The starting design is a 122-residue nanobody (VHH) directed at a DUF1150 family protein from Alphaproteobacteria.

Target sequence: MNTPFERFSPDQFAALGVDRLAYVRPAIVDGCNVYTIHNADGNKIGMMAERDIAFAAVKQHDMEPVSVH

Starting binder: QVQLQESGGGSVQPGGSLTLSCAASGYTDNILAMGWFRQAPGKENEGVAAIFSDSGRTTYADSVKGRFTISRDNAKDTVYLRMNSLKPEDTAIYYCASKSVPEGTDPVKDYWGQGTQVTVSS

Modelled complex:
């Protein structure tokens, strides 16, 4: 099982604009629910107390927010 | 972590239609986007279409806009590519891909299917 793309590719989703996504992950800190925001490379780029605020912040930066678990 | 299985490829005359399907299985909870890519003989791969998991927003390569439609069935973790007005230039191996966060880890990873052949010729 093999795809010829993986070995040679930069992020091929980027040509379709999918590099402009950020994912929002729930986390618990000291018993409080928070949401961390990550770019497509997995780097944390923010944190908010509420999911809707995290989504709004991502949209303000012209990215597509996506929830993960 | 994520397994992708394409189906629906085949041969068709110019002007014809085909619909490709891609079923995702395994750890599918954290799929961020799914898409279709293609590689014609002697050419570099090309992104065709993508769909974001939460919003359902779609993107398309200029070469297929107005002819191809990506859609999804969230109940089955399946995306589709409806291809109309097919041209010989659309002949390629079509690959389904997902951009996903693996279980328990960062960073994002791309997962790929094995490909399905589409041939447009008279």
């Amino acid at each position: 099982m093999n795809t010829p793309f993986e070995r040679f590719s930069p992020d091929q989703f980027a040509a379709l604009g999918v590099d402009r996504l950020a994912y929002v992950r729930p986390a618990i800190v000291d018993g409080c629910n928070v949401y961390t925001i990550h770019n497509a490379d997995g780097n944390k780029i923010g944190m908010m107390a509420e999911r809707d605020i995290a989504f709004a912040a991502v949209k303000q930066h012209d990215m597509e927010p996506v929830s993960v678990h | 972590q994520v397994q992708l299985q394409e189906s629906g490829g085949g041969s068709v005359q110019p002007g014809g239609s085909l619909t490709l399907s891609c079923a995702a299985s395994g750890y599918t909870d954290n799929i961020l986007a799914m898409g279709w890519f293609r590689q014609a003989p002697g050419k570099e791969n090309e992104g065709v279409a993508a769909i974001f998991s939460d919003s359902g927003r779609t993107t398309y390569a200029d070469s297929v806009k107005g002819r191809f439609t990506i859609s999804r069935d969230n109940a089955k973790d399946t995306v589709y590519l409806r291809m109309n007005s097919l041209k010989p230039e659309d002949t390629a191996i079509y690959y389904c891909a997902s951009k996903s966060v693996p279980e328990g880890t960062d960073p994002v990873k791309d997962y790929w299917g094995q490909g399905t052949q589409v041939t447009v010729s008279s």

All structures and effects on binding described here come from computation rather than experiment. Residues are numbered sequentially along each chain, not by an antibody scheme.

The binder's framework residues Phe37, Tyr95 and Trp112 cover a largely hydrophobic patch formed by target Phe5, Gln12, Phe13 and Leu16, while CDR1 reaches the target's C-terminus. In CDR2, Phe52 lies against target Val18, Leu21 and Glu64, and Asp54 and Arg57 form salt bridges with target Arg51 and Glu64, respectively. CDR3 extends from target Phe13 across Tyr23 to Arg25 and Ala40. Each mutant is compared with the parent sequence, the best design up to that point.

## Mutant 1: D106P

D106P, in CDR3, leaves predicted affinity about the same and is not kept. Proline gives up the salt bridge to target Arg25 and only grazes target Tyr23, which suggests that the charge pair contributes little overall.

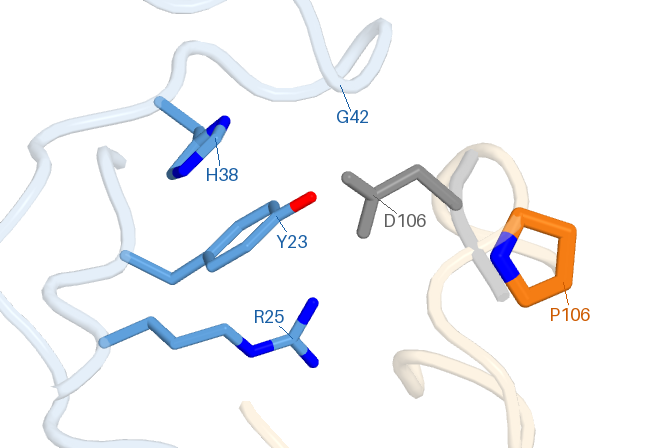
D106P near target Tyr23 and Arg25, with the old side chain in gray, the new one in orange and target residues in blue. The close-ups each come from a single predicted structure, whose polar contacts are dashed; the text counts only contacts that most of the models share.

## Mutant 2: D106S

D106S is predicted to boost binding and enters the parent sequence. The bridge to target Arg25 is again lost, but the backbones of binder Ser106 and Thr105 now hydrogen-bond to target Tyr23, and Thr105 meets target His38. A small residue without proline's rigidity may let the loop settle more closely.

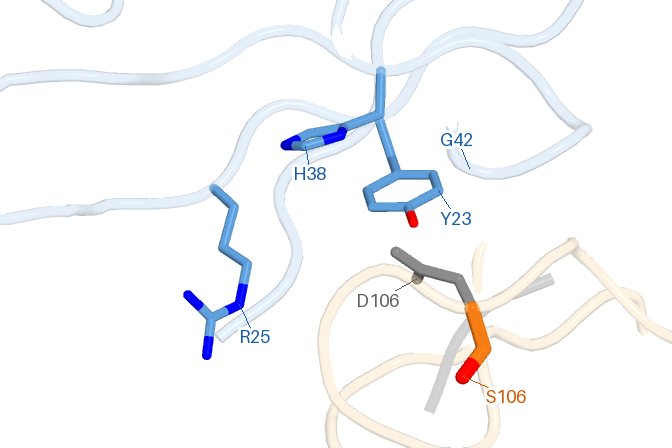
D106S with target Tyr23, Arg25, His38 and Gly42.

## Mutant 3: D110V

D110V, also in CDR3, gives a poorer predicted binder and is dropped. Valine keeps the contact with target Phe13 and removes a negative charge near target Asp11, seemingly a benefit. However, binder Thr105 loses target Tyr23 and His38, and binder Pro107 leaves target Asp41, so the cost may lie in a shifted loop.

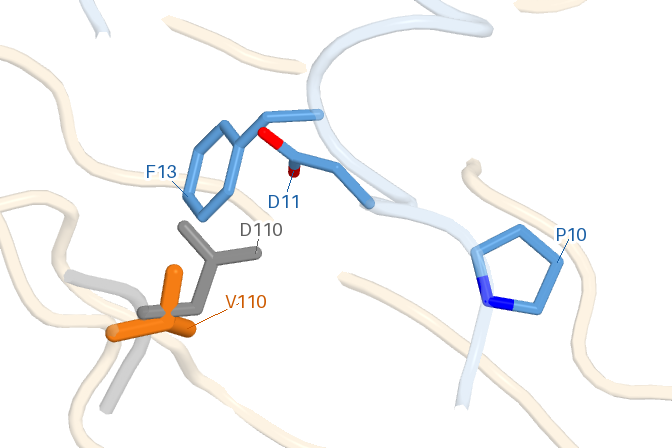
D110V beside target Pro10, Asp11 and Phe13.

## Mutant 4: D54Y

With D54Y in CDR2, predicted affinity is much lower, and the parent sequence stands. Tyrosine still touches target Phe55, Val66 and Ser67, but lacks aspartate's salt bridge to target Arg51 and hydrogen bonds to Ser67. In this background, the ring apparently fails to repay those polar losses.

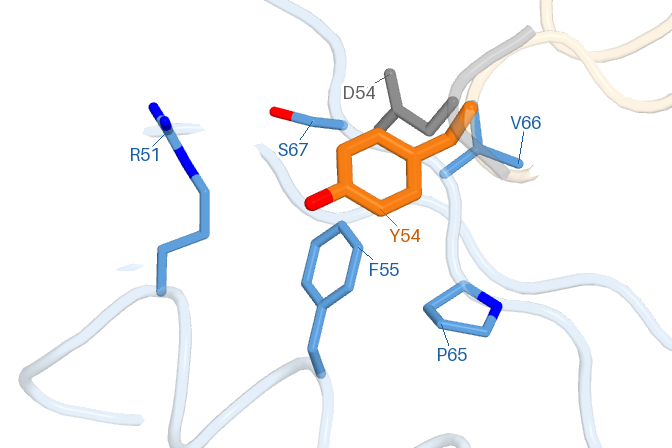
D54Y among target Arg51, Phe55, Val66 and Ser67.

## Mutant 5: K99R

The CDR3 swap K99R is predicted to diminish binding sharply and is discarded. Lysine forms a salt bridge with target Asp11 while lying along target Phe13 and Leu21. Arginine keeps Phe13, trades Leu21 for target Val18 and loses the bridge; binder Thr105 also loses its bond to target Tyr23. Since charge is conserved, side-chain shape probably matters here.

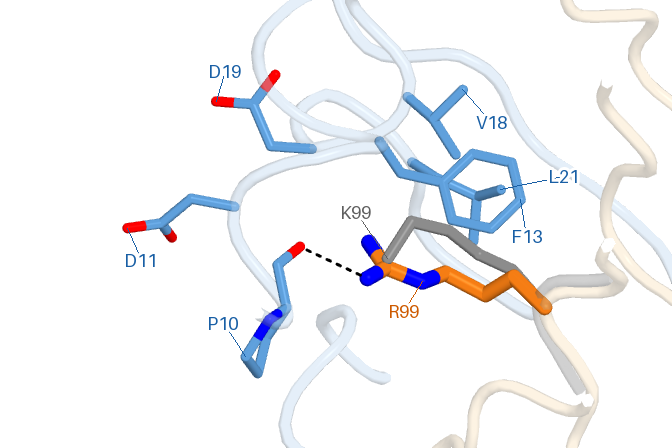
K99R with target Asp11, Phe13, Val18 and Leu21.

## Mutant 6: L32P + K99R

L32P + K99R makes a far poorer predicted binder, and neither swap is kept. In the parent sequence, CDR1 Leu32 contacts target Leu21, Tyr23 and Val66, and Lys99 pairs with target Asp11. The mutant cannot be placed reliably on the target, so its contacts are unknown. K99R is already costly alone, leaving proline's share uncertain.

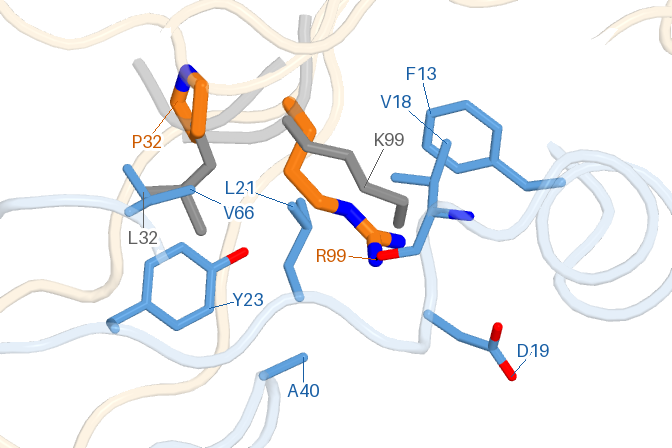
L32P + K99R with target Phe13, Leu21, Tyr23 and Val66.

## Mutant 7: D54Y + V108M

Predicted affinity is higher for D54Y + V108M, which becomes the parent sequence. In CDR3, Met108 retains valine's contacts with target Tyr23 and Ala40, including the backbone hydrogen bond to Ala40, and also reaches target Leu21 and Ala22. Binder Tyr54 again forgoes aspartate's polar bonds, now resting against target Phe55, Lys59, Pro65 and Val66.

Because D54Y alone fares badly, V108M accounts for the recovery, plausibly because its longer, flexible side chain fills hydrophobic space. Whether tyrosine helps alongside it is unknown, as V108M is not tested alone.

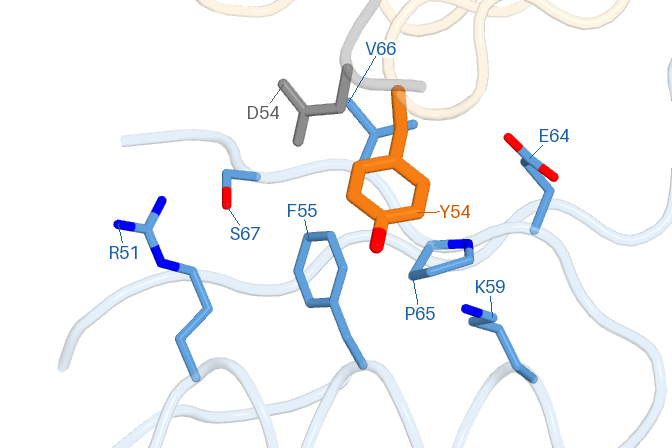
The D54Y swap of this pair, with target Phe55, Lys59, Pro65 and Val66.

## Mutant 8: P107S

P107S makes little difference to predicted binding, so proline stays in CDR3. Serine preserves the contact with target Asp41 and adds a hydrogen bond to its backbone. Losses elsewhere, including the bridge from binder Lys99 to target Asp11, may offset that gain.

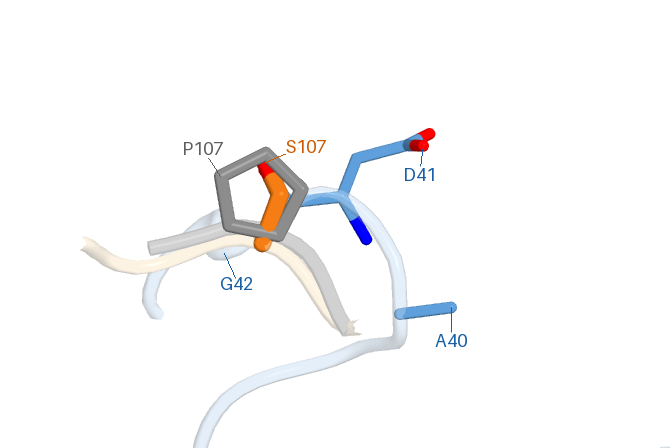
P107S next to target Ala40, Asp41 and Gly42.

## Mutant 9: S55D

S55D, in CDR2, lowers predicted affinity and is not adopted. Serine hydrogen-bonds to target Glu64 through both side chain and backbone, whereas aspartate finds no lasting partner. Repulsion between the carboxylates is a likely cause, even though binder Arg57 regains a salt bridge to Glu64.

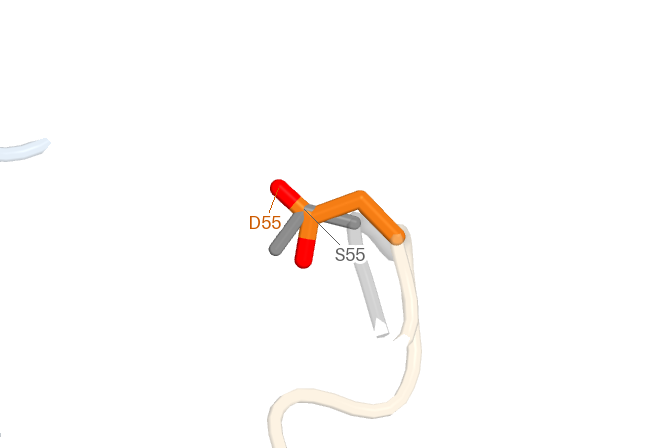
S55D with the old binder overlaid on the new pose, and no target residue near enough to draw.

## Mutant 10: F52W

Predicted affinity is essentially unchanged by F52W, and the parent sequence is retained. The larger ring keeps target Val18 and Glu64 but exchanges target Leu21 for Gly17. The extra bulk seems to move the contact without improving it.

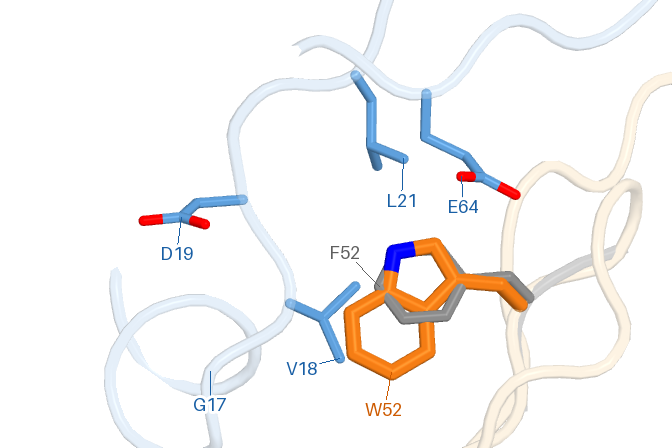
F52W with target Gly17, Val18, Leu21 and Glu64.

## Mutant 11: S106R + M108F

S106R + M108F is predicted to diminish binding greatly and is set aside. Binder Arg106 makes no stable contact, and the backbone bonds from binder positions 105 and 106 to target Tyr23 disappear. Binder Phe108 reaches target Val66 but loses target Ala22 and the backbone bond to Ala40. Either swap, or both, could be unseating CDR3.

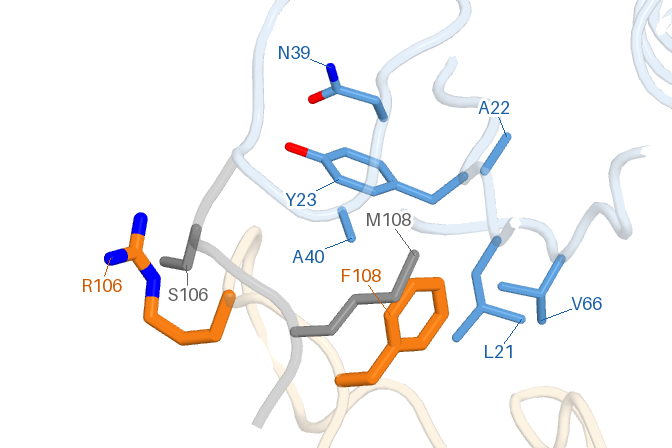
S106R + M108F with target Leu21, Ala22, Tyr23 and Ala40.

## Mutant 12: N30V + F52N

N30V + F52N yields a much poorer predicted binder and is not carried forward. In CDR1, Val30 still touches target Val68 but loses asparagine's hydrogen bond to the backbone of target His69. Binder Asn52 leaves target Val18 and only brushes Leu21, Glu64 and Val66, while binder Ser55 loses its bonds to Glu64. A polar amide may suit this partly hydrophobic site poorly, but the two swaps cannot be separated.

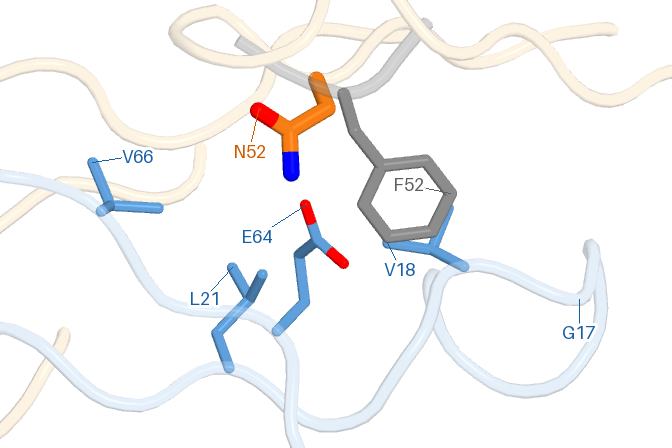
The F52N swap of this pair, with target Val18, Leu21, Glu64 and Val66.

## Mutant 13: F52V

F52V gives a better predicted binder and joins the parent sequence. Valine holds target Val18 and Glu64 while releasing Leu21. Elsewhere, binder Ala33 and Ala50 gain target Phe13, and binder Leu32 regains target Tyr23. A compact hydrophobic residue may let the surrounding surface fit better, despite some lost contacts at binder Tyr54 and Ser55.

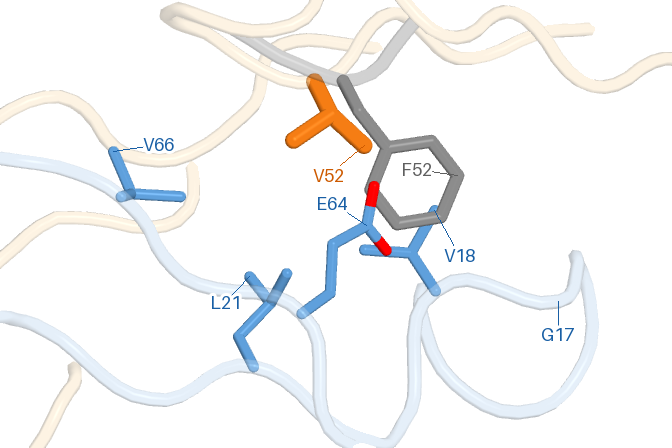
F52V with target Val18, Leu21 and Glu64.

## Mutant 14: P107T

With P107T, predicted affinity holds roughly level, and proline remains. Like serine, threonine keeps touching target Asp41 and hydrogen-bonds to its backbone. Binder Thr105 meanwhile loses target Tyr23 and His38, possibly cancelling the benefit.

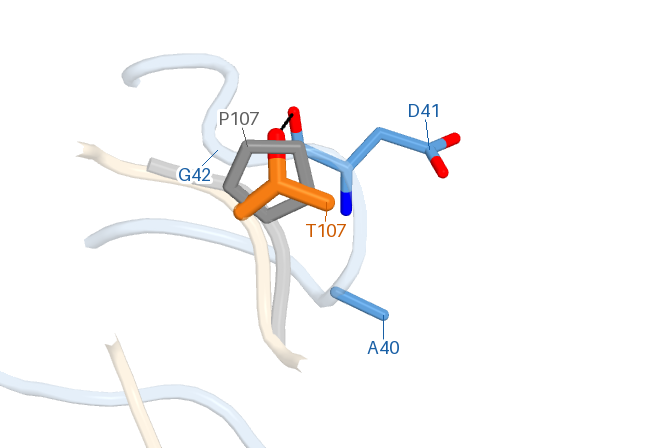
P107T beside target Ala40, Asp41 and Gly42.

## Mutant 15: D29L + A97N

Predicted affinity is lower for D29L + A97N, so both swaps are dropped. In CDR1, Leu29 loses aspartate's contact with target His69. In CDR3, Asn97 only skims target Phe13, where alanine sits in contact, and binder Ala33 and Ala50 also leave that ring. Disturbed packing around Phe13 is a plausible cause, though neither swap is tested alone.

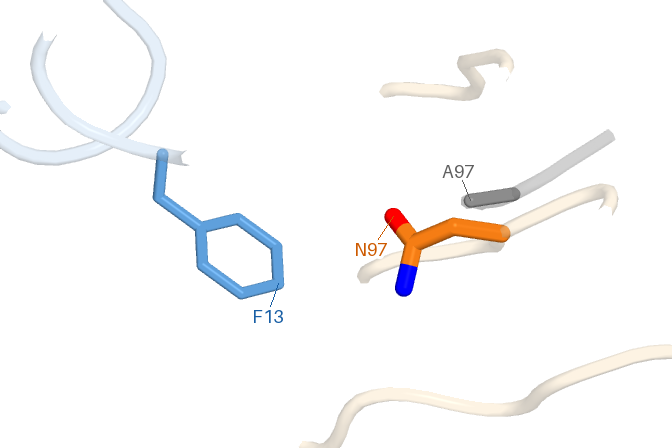
The A97N swap of this pair, beside target Phe13.

## Mutant 16: Y54F

Y54F has little effect on predicted binding, and tyrosine is retained. Both rings lie against target Arg51, Phe55 and Ser67. Only tyrosine hydrogen-bonds to Arg51, so its hydroxyl appears dispensable.

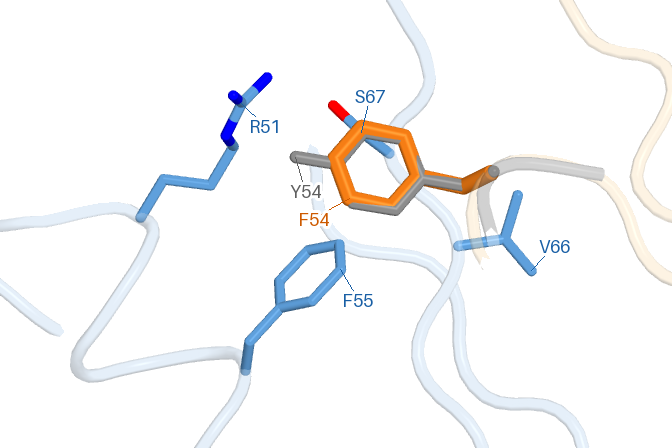
Y54F with target Arg51, Phe55 and Ser67.

## The resulting design

The best design is mutant 13, carrying F52V + D54Y + D106S + V108M. Its predicted affinity is far higher than that of the starting design, and its interface is modelled with confidence.

Final binder: QVQLQESGGGSVQPGGSLTLSCAASGYTDNILAMGWFRQAPGKENEGVAAIVSYSGRTTYADSVKGRFTISRDNAKDTVYLRMNSLKPEDTAIYYCASKSVPEGTSPMKDYWGQGTQVTVSS

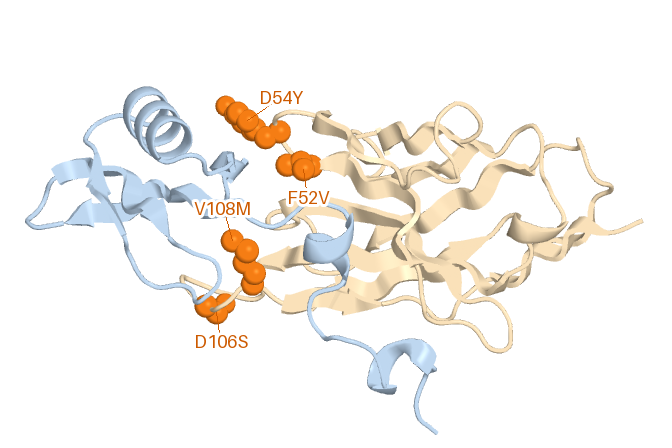
The final complex, with the target in pale blue, the binder in pale orange and side chains that differ from the start as orange spheres.

## What this target wants

The predictions favor hydrophobic cover over two target regions. Binder Ala33, Phe37, Ala50 and Ala97 surround target Phe13, with binder Tyr95 and Trp112 on nearby Phe5. Binder Leu32, Val101 and Met108 cover the target strand from Leu21 to Tyr23. On the binder, a long, flexible hydrophobic side chain is favored at 108, a compact one at 52, and serine at 106, where the loop backbone bonds to target Tyr23.

The favored polar partners are binder Lys99 for target Asp11 and binder Ser55 for target Glu64. Binder position 107 accepts proline, serine or threonine. Position 54 accepts tyrosine or phenylalanine alongside Met108, although tyrosine is costly alongside Val108.

The predictions argue against binder Arg99, Asp55 and Val110 and, on the weaker evidence of paired swaps, against asparagine at 52 or 97 and bulky residues at both 106 and 108. An added hydrogen bond or a removed charge repulsion brings no predicted gain in these mutants when neighboring CDR3 contacts are lost with it.